# Fitting an antibody to a RelE/ParE family toxin

The surface this antibody Fv covers is built from helices and strands, with Leu11 and Phe37 lying among many charged side chains. It belongs to a RelE/ParE family toxin from a type II toxin-antitoxin system of Flavobacteriaceae. Every structure and binding effect here is computed rather than measured.

Target sequence: MVEVVWRKLALKQLNEAYTFIKKDSLPAAEKVRDEIFDKAEALKLNPEIYPIDKYRKDNDGSVRAFEVYHYRIAYQITKSQIRILIVRHSKREPFKY

Starting antibody: VH: QVQLQQSGPELVRPGASVKMSCKASGYDSEDDFEHWVKQRPGQALEWIGMIIPETVFVTLNQKFRGKATLNVDKSSNTAYMQLSSLTSEDSAVYYCARHQGGKYYWGQGTTLTVSS VL: DIQMTQSPASLSASVGETVTITCRASENIYGSLTWYQQKQGKSPQLLVYNAATLKEGVPSRFSGSGSGTQFSLKINSLQPEDFGGYFCQHSRLLLATFGGGTKLEVK

Folding the sequences together gives this model.
């Protein structure tokens, strides 16, 4: 069974999203944070539940993404890990990576 | 694999504060979540909170807000917990634990005795 | 918050017997459950993670099973060193929760 591992950049982006939401509502910030962690953890049971990430450059099909509230969470399925790559606001100008 | 070394036992008086440490060594994973846990004699484990060393993001169990303060020194890879306004209810073994890859790695525990 | 209900709280058994300890989650935790052994005065020792994956070096007489909300730890042919404390944990990053524990005593 593969484990979910967070890239340092993704943890920093999650913290930025949390801090931004918290300016308006602490309960909303906590709810979004918890849902992102819970959905990421659940990927070990069904890694391919979400669509392939269209913003990933040269995606061989291993990078997928889901959305929570207005945030897009991209992850990569590897042989040994599910790697959480980024957490980005989905309503900002599209950025290919 | 990560190894955790906690500071030694503490004997303190009611009303005081104490600061205990948890030094990590060994393999360093891309993610790292440092937890603190309380266990009174004969009782179940109780989660105090978590700190993400990379961002210094802290989440506390509501029961421990105002009681526990979590910090980390990234340069020495050492996590700290301070407990304030000590009472006899704070007498317990305190564990640090590091979550990496779905598993918890535990320190040996720090015994705190709060006595008049 | 997710609550973990562990049973039994205490259990008496003889060397050579087979025992089962259960842990129930208040909601679906999929397979995010860890079993520990804890001897008095010692830190928890990992036995099983992800519900059924045995940690390297743990004797094969230990086995974990379950998913969703119902989980079990089975110990076949108890040895003298198996007596002590056991508990489950919902292996979650934020608000990790623990079962109340089971004290396994020699009959």
């Amino acid at each position: 069974m593969v484990e979910v591992v967070w890239r340092k950049l993704a943890l920093k982006q999650l913290n930025e999203a949390y801090t931004f939401i918290k300016k308006d509502s602490l309960p909303a910030a906590e709810k979004v944070r918890d849902e992102i962690f819970d959905k990421a953890e659940a990927l070990k049971l069904n890694p391919e539940i979400y669509p392939i990430d269209k913003y990933r450059k040269d995606n061989d099909g291993s990078v997928r993404a889901f959305e929570v509230y207005h945030y897009r969470i991209a992850y990569q399925i590897t042989k040994s890990q599910i790697r959480i790559l980024i957490v980005r606001h989905s309503k900002r100008e599209p950025f290919k990576y | 694999q990560v190894q955790l070394q906690q500071s030694g036992p503490e004997l303190v008086r009611p009303g005081a504060s104490v600061k205990m440490s948890c030094k990590a060594s060994g393999y360093d994973s891309e993610d790292d979540f440092e937890h603190w846990v309380k266990q009174r004699p004969g009782q179940a484990l109780e989660w105090i909170g978590m700190i993400i060393p990379e961002t210094v993001f802290v989440t506390l169990n509501q029961k421990f807000r105002g009681k526990a303060t979590l910090n980390v020194d990234k340069s020495s890879n050492t996590a700290y917990m301070q407990l304030s306004s000590l009472t006899s209810e704070d007498s317990a073994v305190y564990y640090c634990a590091r979550h990496q890859g779905g598993k918890y790695y535990w320190g040996q525990g720090t015994t705190l005795t709060v006595s008049s | 918050d997710i609550q973990m209900t562990q049973s039994p709280a205490s259990l008496s058994a003889s060397v050579g017997e087979t025992v089962t300890i259960t842990c129930r989650a208040s909601e679906n935790i999929y397979g995010s459950l860890t079993w520990y052994q804890q001897k008095q005065g010692k830190s928890p020792q990992l036995l099983v993670y992800n519900a059924a994956t045995l940690k390297e070096g743990v004797p094969s007489r230990f086995s974990g099973s379950g998913s969703g909300t119902q989980f079990s730890l089975k110990i076949n042919s108890l040895q003298p060193e198996d007596f002590g404390g056991y508990f489950c944990q919902h292996s979650r990053l934020l608000l990790a929760t623990f079962g109340g524990g089971t004290k396994l005593e020699v009959k």

Antibody residues are marked HC (heavy chain) or LC (light chain), and unmarked residues belong to the target. Numbering runs sequentially along each chain. Each step alters the parent sequence, the best design so far, and is compared with it.

## Both sides of the interface

Does HC Thr55Phe + LC Arg92Ile damage the interface? HC Thr55, in CDR-H2, rests against Lys12 and Asn15, while LC Arg92, in CDR-L3, forms a salt bridge with Asp38. Yes, predicted binding suffers badly. No reliable complex emerges. The ring may crowd the helix, and isoleucine cannot pair with an acid.

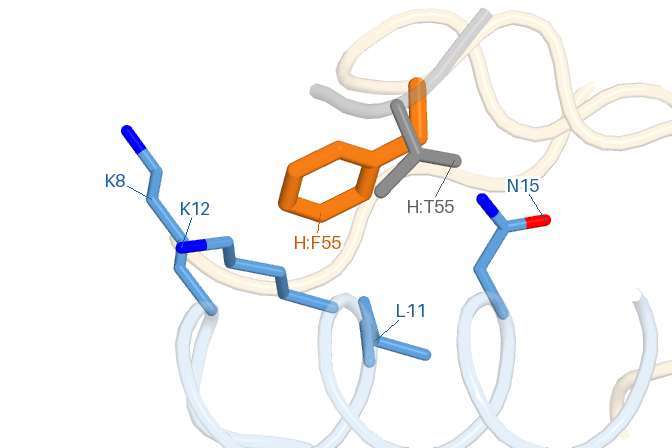
HC Thr55Phe near Lys8, Leu11, Lys12 and Asn15, with the old side chain gray, the new one orange and target residues blue. The close-ups each come from a single predicted structure, whose polar contacts are dashed; the text counts only contacts that most of the models share.

Is binding worse or better with LC Asn50Pro + LC Leu94Met? LC Asn50, in CDR-L2, touches Met1 and hydrogen-bonds to Glu3 and Lys44; LC Leu94 lies against Asp34 and Phe37. Neither: predicted binding is about unchanged, and the parent sequence stays. Proline keeps only Met1, but LC Tyr49 picks up the bond to Lys44, perhaps compensating. Methionine, also long and nonpolar, covers Arg33 and Phe37.

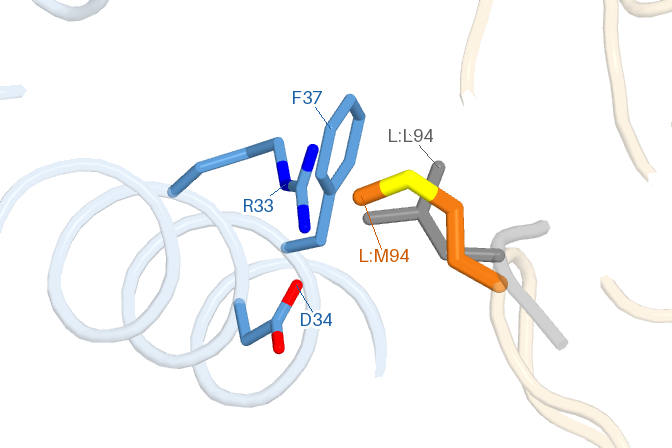
LC Leu94Met beside Arg33, Asp34 and Phe37.

What is the net effect of HC Glu30Tyr + LC Gly31Leu + LC Leu94Ile? HC Glu30, in CDR-H1, leans on Arg7 and pairs with Arg83, LC Gly31 in CDR-L1 grazes Leu45, and LC Leu94 meets Asp34 and Phe37. A net loss in predicted binding. The new leucine reaches Met1 and Leu45, but tyrosine trades the arginines for Val5 and isoleucine retains only Phe37. The missing salt bridge may contribute, along with contacts lost at Trp6, Asn15 and Glu3.

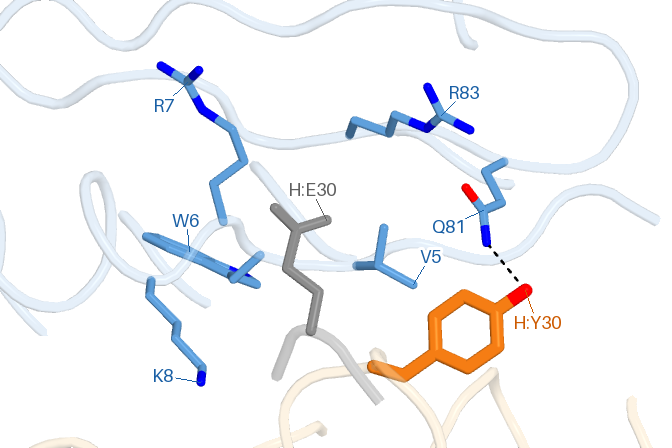
HC Glu30Tyr near Val5, Arg7 and Arg83.

Does HC Phe33Pro + HC Glu54Gly + HC Thr55Glu harm the interface? HC Phe33 nestles against Trp6, Leu11 and Phe37. HC Glu54 lies along Lys8 and pairs with Lys12, and HC Thr55 meets Lys12 and Asn15. Yes, binding likely suffers severely. The model finds no convincing placement, plausibly because a central aromatic ring and a salt bridge disappear together.

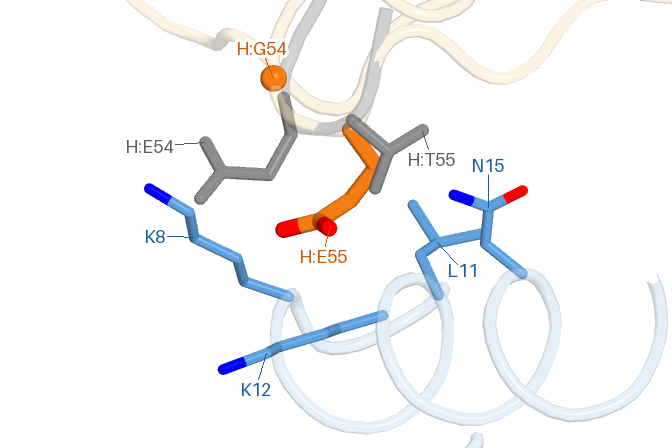
HC Thr55Glu + HC Glu54Gly beside Lys8, Leu11, Lys12 and Asn15.

## Around Phe37 and Leu45

Is binding worse or better with HC Gly101Asn + LC Gly31Leu + LC Leu93Ile? HC Gly101, in CDR-H3, skims Glu3 and Val4, LC Gly31 skims Leu45, and LC Leu93 sits on Phe37. Better, by prediction, and this becomes the parent sequence. Leucine settles against Met1 and Leu45, isoleucine adds Glu41 to Phe37, and asparagine only brushes the target. Fuller nonpolar packing is a plausible reason, though no single substitution can claim the gain.

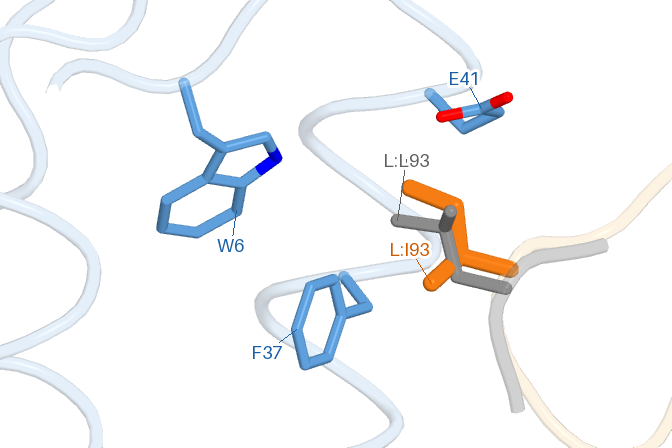
LC Leu93Ile with Trp6, Phe37 and Glu41.

What is the net effect of HC Glu54Gln + LC Leu94Ala? The glutamate meets Lys8 and pairs with Lys12; the leucine now spans Arg33, Asp34 and Phe37. A net loss in modelled binding. Glutamine keeps only Lys8 and alanine only Phe37, so lost charge, lost bulk or both could be responsible.

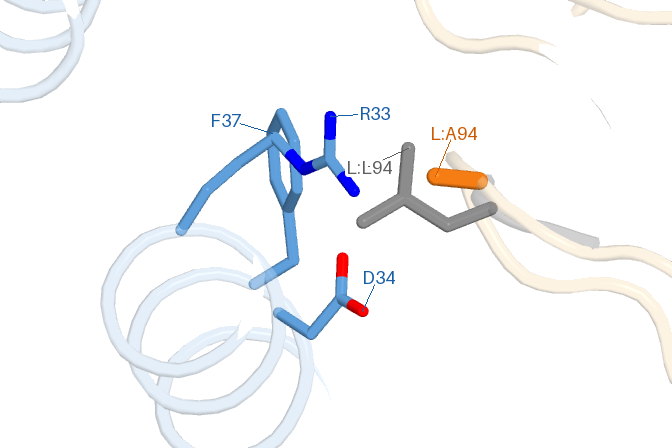
LC Leu94Ala facing Arg33, Asp34 and Phe37.

Does HC Phe57Tyr + HC Gly102Asp + LC Leu31Arg damage the interface? HC Phe57 lies against Asn15, Tyr18 and Arg33, HC Gly102 grazes Glu3, and LC Leu31 covers Met1 and Leu45. Yes, predicted binding falls steeply. Without a dependable complex, the cause is uncertain: aspartate may repel Glu3, and arginine brings charge to a nonpolar patch.

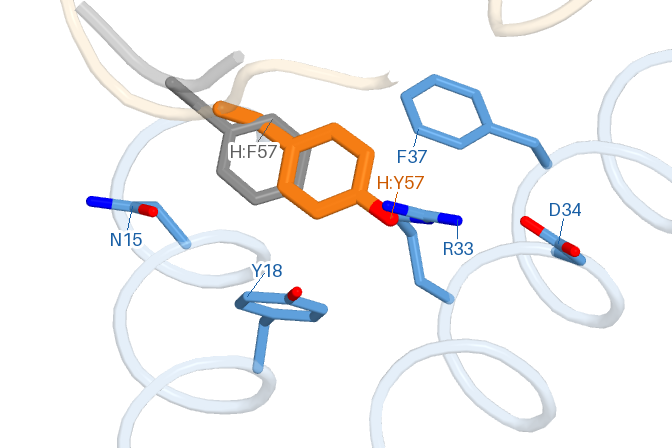
HC Phe57Tyr, overlaid on the parent's pose, near Asn15, Tyr18 and Arg33.

Is binding worse or better with LC Asn50Lys + LC Ile93Asp + LC Leu94Phe? LC Asn50 bonds to Glu3 and Lys44, LC Ile93 touches Phe37 and Glu41, and LC Leu94 spans Arg33, Asp34 and Phe37. Much worse, the prediction says. No trustworthy arrangement appears. Lysine near Lys44 and aspartate near Glu41 could each meet repulsion, and phenylalanine may be too bulky.

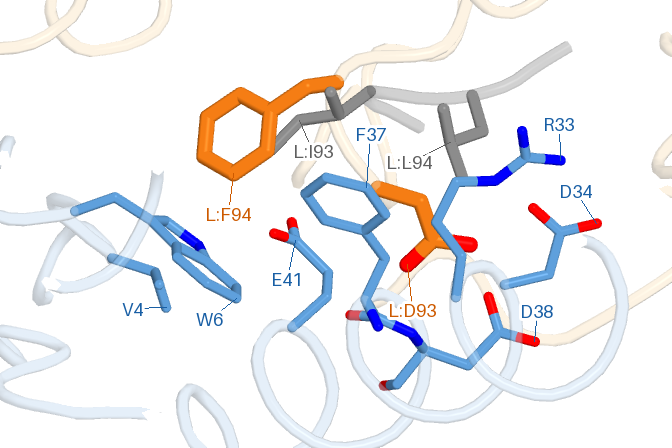
LC Ile93Asp + LC Leu94Phe near Arg33, Asp34, Phe37, Asp38 and Glu41.

## Near Arg33 and along CDR-H3

What is the net effect of HC Asp32Asn + HC Phe57Met? HC Asp32 has no lasting target contact, while HC Phe57 meets Asn15, Tyr18 and Arg33. A large net gain in predicted binding, and both substitutions enter the parent sequence. Asparagine stays off the target, and methionine keeps Tyr18 and Arg33. The contacts do not explain the gain; a more flexible side chain may fit better, or removing a charge may settle CDR-H1.

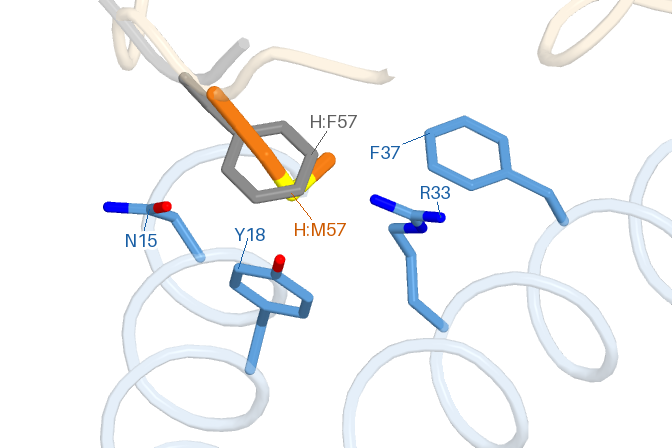
HC Phe57Met among Asn15, Tyr18, Arg33 and Phe37.

Does HC Val58Thr + HC His99Tyr hurt the interface? The valine just brushes Arg33, and the histidine makes no consistent contact. No, binding likely holds about level, and the parent sequence stays. Threonine remains peripheral, while tyrosine hydrogen-bonds to Glu41. That bond may merely replace one with water.

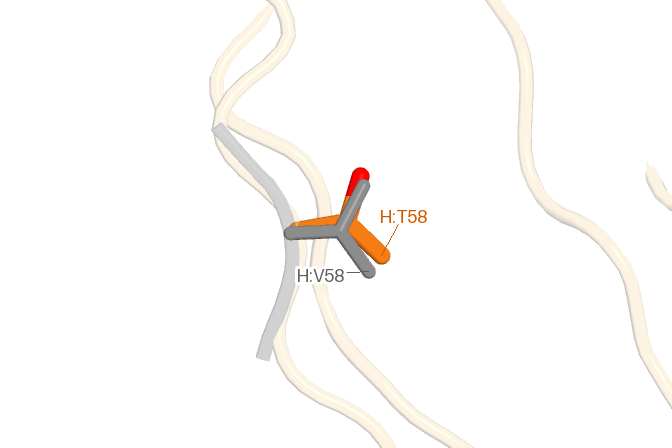
HC Val58Thr, with no target residue close enough to show.

Is binding worse or better with HC His99Tyr + HC Gln100Arg + LC Leu94Ala? Neither HC residue steadily touches the target, whereas LC Leu94 covers Arg33, Asp34 and Phe37. Far worse, as modelled. Tyrosine again bonds to Glu41, but arginine finds no partner, alanine keeps only Phe37, and HC Thr55 loses its contact with Leu11. Thinner packing probably contributes.

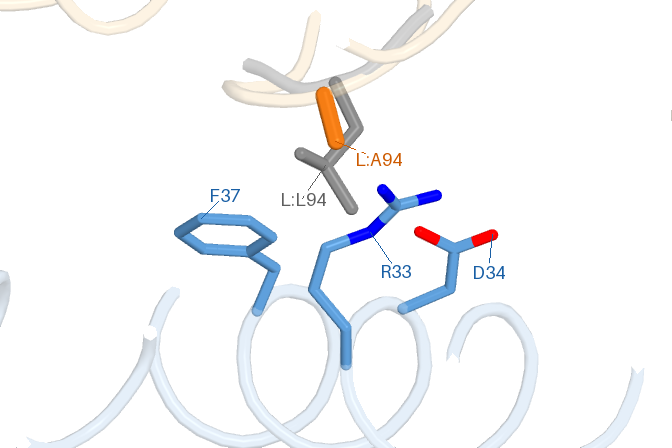
LC Leu94Ala near Arg33, Asp34 and Phe37.

What is the net effect of HC Gln100Arg + LC Ala96Pro? Both original residues sit in CDR3 loops without persistent target contacts. A net loss in computed binding. Their replacements make none either, so contacts offer no explanation; loop shape or charge may matter indirectly.

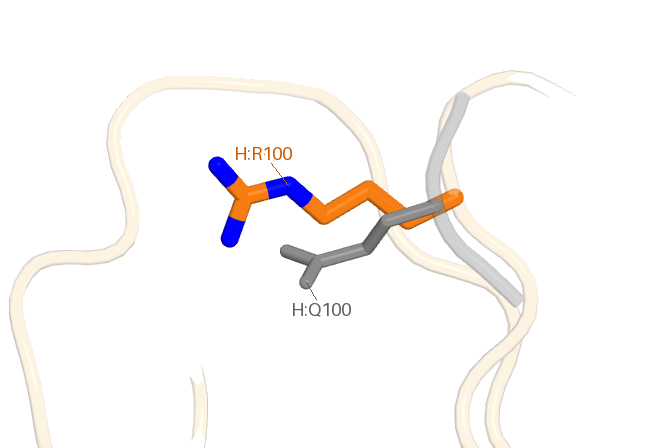
HC Gln100Arg, with no target residue near enough to draw.

Does HC Val58Thr + LC Lys55Arg damage the interface? HC Val58 grazes Arg33, and LC Lys55, in CDR-L2, stays clear of the target. No, binding likely holds, and the parent sequence is kept. Contacts are unchanged, as might be expected when substitutions at the rim preserve shape or charge.

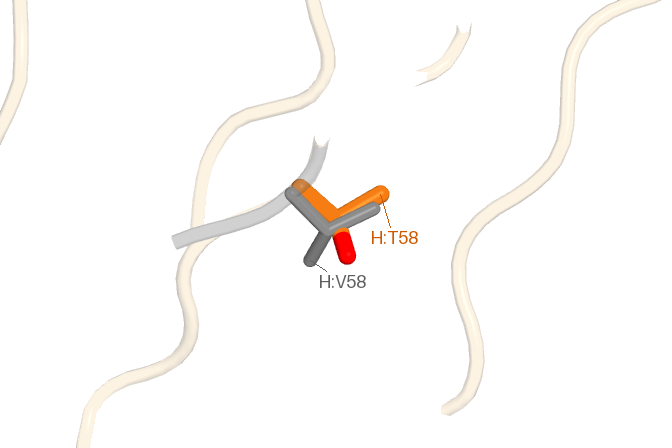
HC Val58Thr, shown with no target residue in range.

Is binding worse or better with HC Gln100Arg + LC Leu94Ala? The glutamine has no regular partner, and the leucine lies across Arg33, Asp34 and Phe37. Predicted binding is much worse. Arginine again gains nothing, and alanine reaches only Phe37. This pair therefore does heavy damage even without HC His99Tyr, though each substitution's share is unresolved.

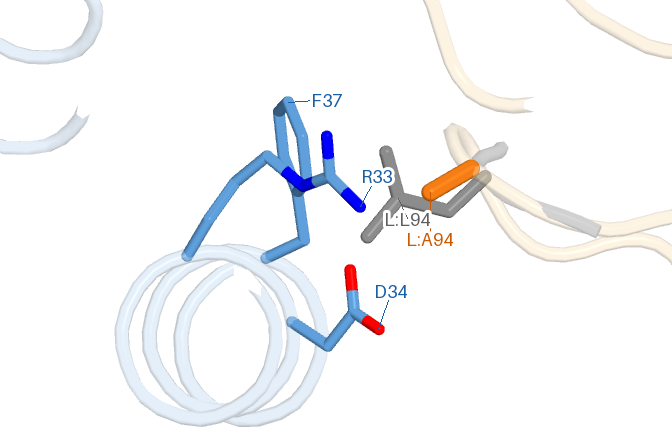
LC Leu94Ala opposite Arg33, Asp34 and Phe37.

## The helix bearing Lys8 and Lys12

What is the net effect of HC Glu54Tyr + HC Val58Asp? HC Glu54 runs along Lys8 and pairs with Lys12, while HC Val58 skims Arg33. A net loss in predicted binding. Tyrosine rests on Lys8 and Leu11, the aspartate makes a backbone hydrogen bond with Arg33, and HC Met57 reaches Phe37. These additions apparently cannot repay the lost salt bridge.

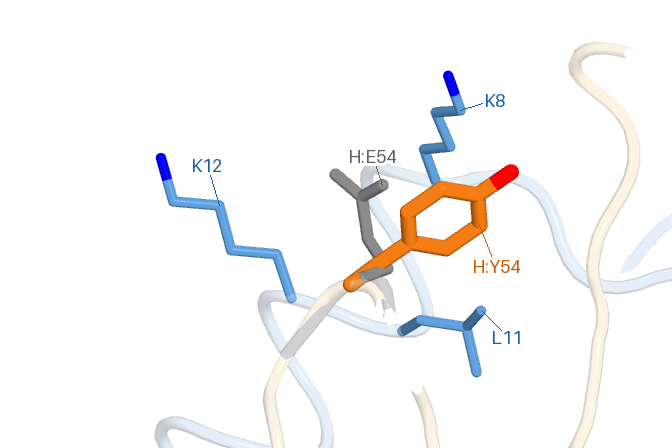
HC Glu54Tyr beside Lys8, Leu11 and Lys12.

Does HC Asp31Glu + HC Glu54Ile weaken the interface? HC Asp31 lies against Val5 and Trp6, hydrogen-bonding to the Trp6 backbone, and HC Glu54 engages Lys8 and Lys12. Yes, binding likely suffers. The longer acid keeps the packing but loses that bond, perhaps by overshooting it. Isoleucine touches Lys8 and Leu11 but offers Lys12 no countercharge.

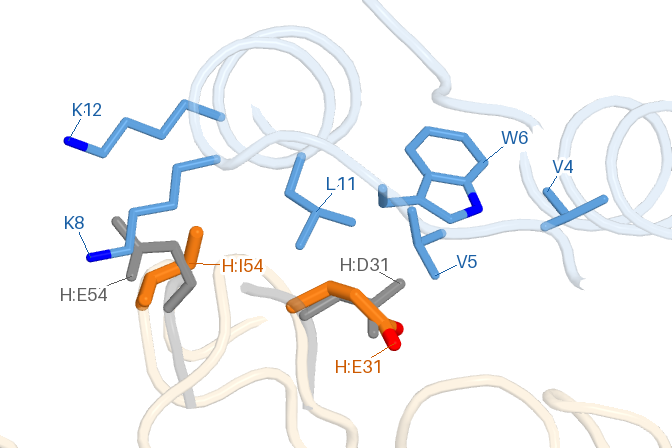
HC Asp31Glu + HC Glu54Ile near Val5, Trp6, Lys8, Leu11 and Lys12.

Is binding worse or better with HC Glu54Pro + LC Ile93Asp? HC Glu54 pairs with Lys12, while LC Ile93 touches Phe37 and Glu41, with a backbone hydrogen bond to the latter. Far worse, by prediction. No credible complex forms. Proline removes the charge and may distort CDR-H2, while aspartate probably suits neither an aromatic ring nor neighboring acids.

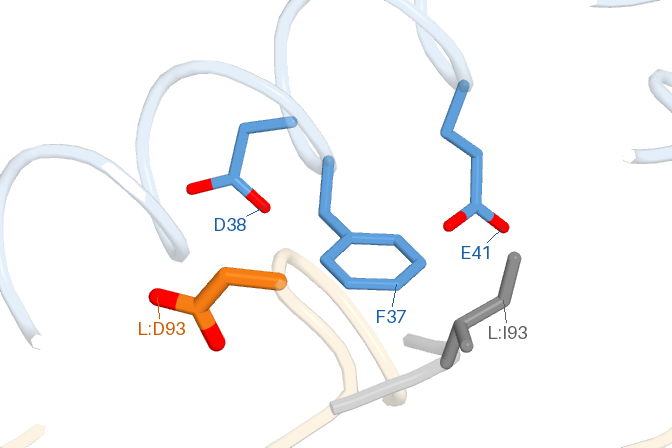
LC Ile93Asp, overlaid on the parent's pose, near Phe37, Asp38 and Glu41.

## What this surface asks of a binder

The best design carries HC Asp32Asn + HC Phe57Met + HC Gly101Asn + LC Gly31Leu + LC Leu93Ile. It is predicted to bind far better than the starting antibody, with a confidently modelled interface.

Final antibody: VH: QVQLQQSGPELVRPGASVKMSCKASGYDSEDNFEHWVKQRPGQALEWIGMIIPETVMVTLNQKFRGKATLNVDKSSNTAYMQLSSLTSEDSAVYYCARHQNGKYYWGQGTTLTVSS VL: DIQMTQSPASLSASVGETVTITCRASENIYLSLTWYQQKQGKSPQLLVYNAATLKEGVPSRFSGSGSGTQFSLKINSLQPEDFGGYFCQHSRILLATFGGGTKLEVK

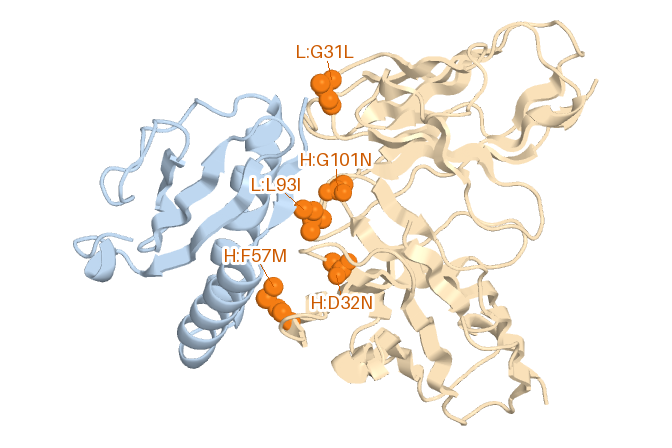
The whole final complex, with the target pale blue, the antibody pale orange and side chains that differ from the start as orange spheres.

The predictions favor nonpolar packing surrounded by matched charges, although substitutions came in groups and individual roles remain inferences. Phe37 is best covered by aromatic HC Phe33, which also meets Leu11, and aliphatic LC Ile93 and LC Leu94. Flexible HC Met57 suits Tyr18 and Arg33, and LC Leu31 joins LC Tyr30 on Leu45.

Around that core, the predictions favor acids at HC 30 and HC 54, facing Arg83 and Lys12, and arginine at LC 92, facing Asp38. Short HC Asp31 suits the Trp6 backbone, and small HC Thr55 fits against the helix. LC Asn50 bonds to Glu3 and Lys44, but appears replaceable.

The models argue against giving up those salt bridges, shrinking LC 94 to alanine, putting charge at LC 31 or LC 93, and placing arginine at HC 100. Conservative substitutions at the rim appear tolerated, but bring no predicted gain.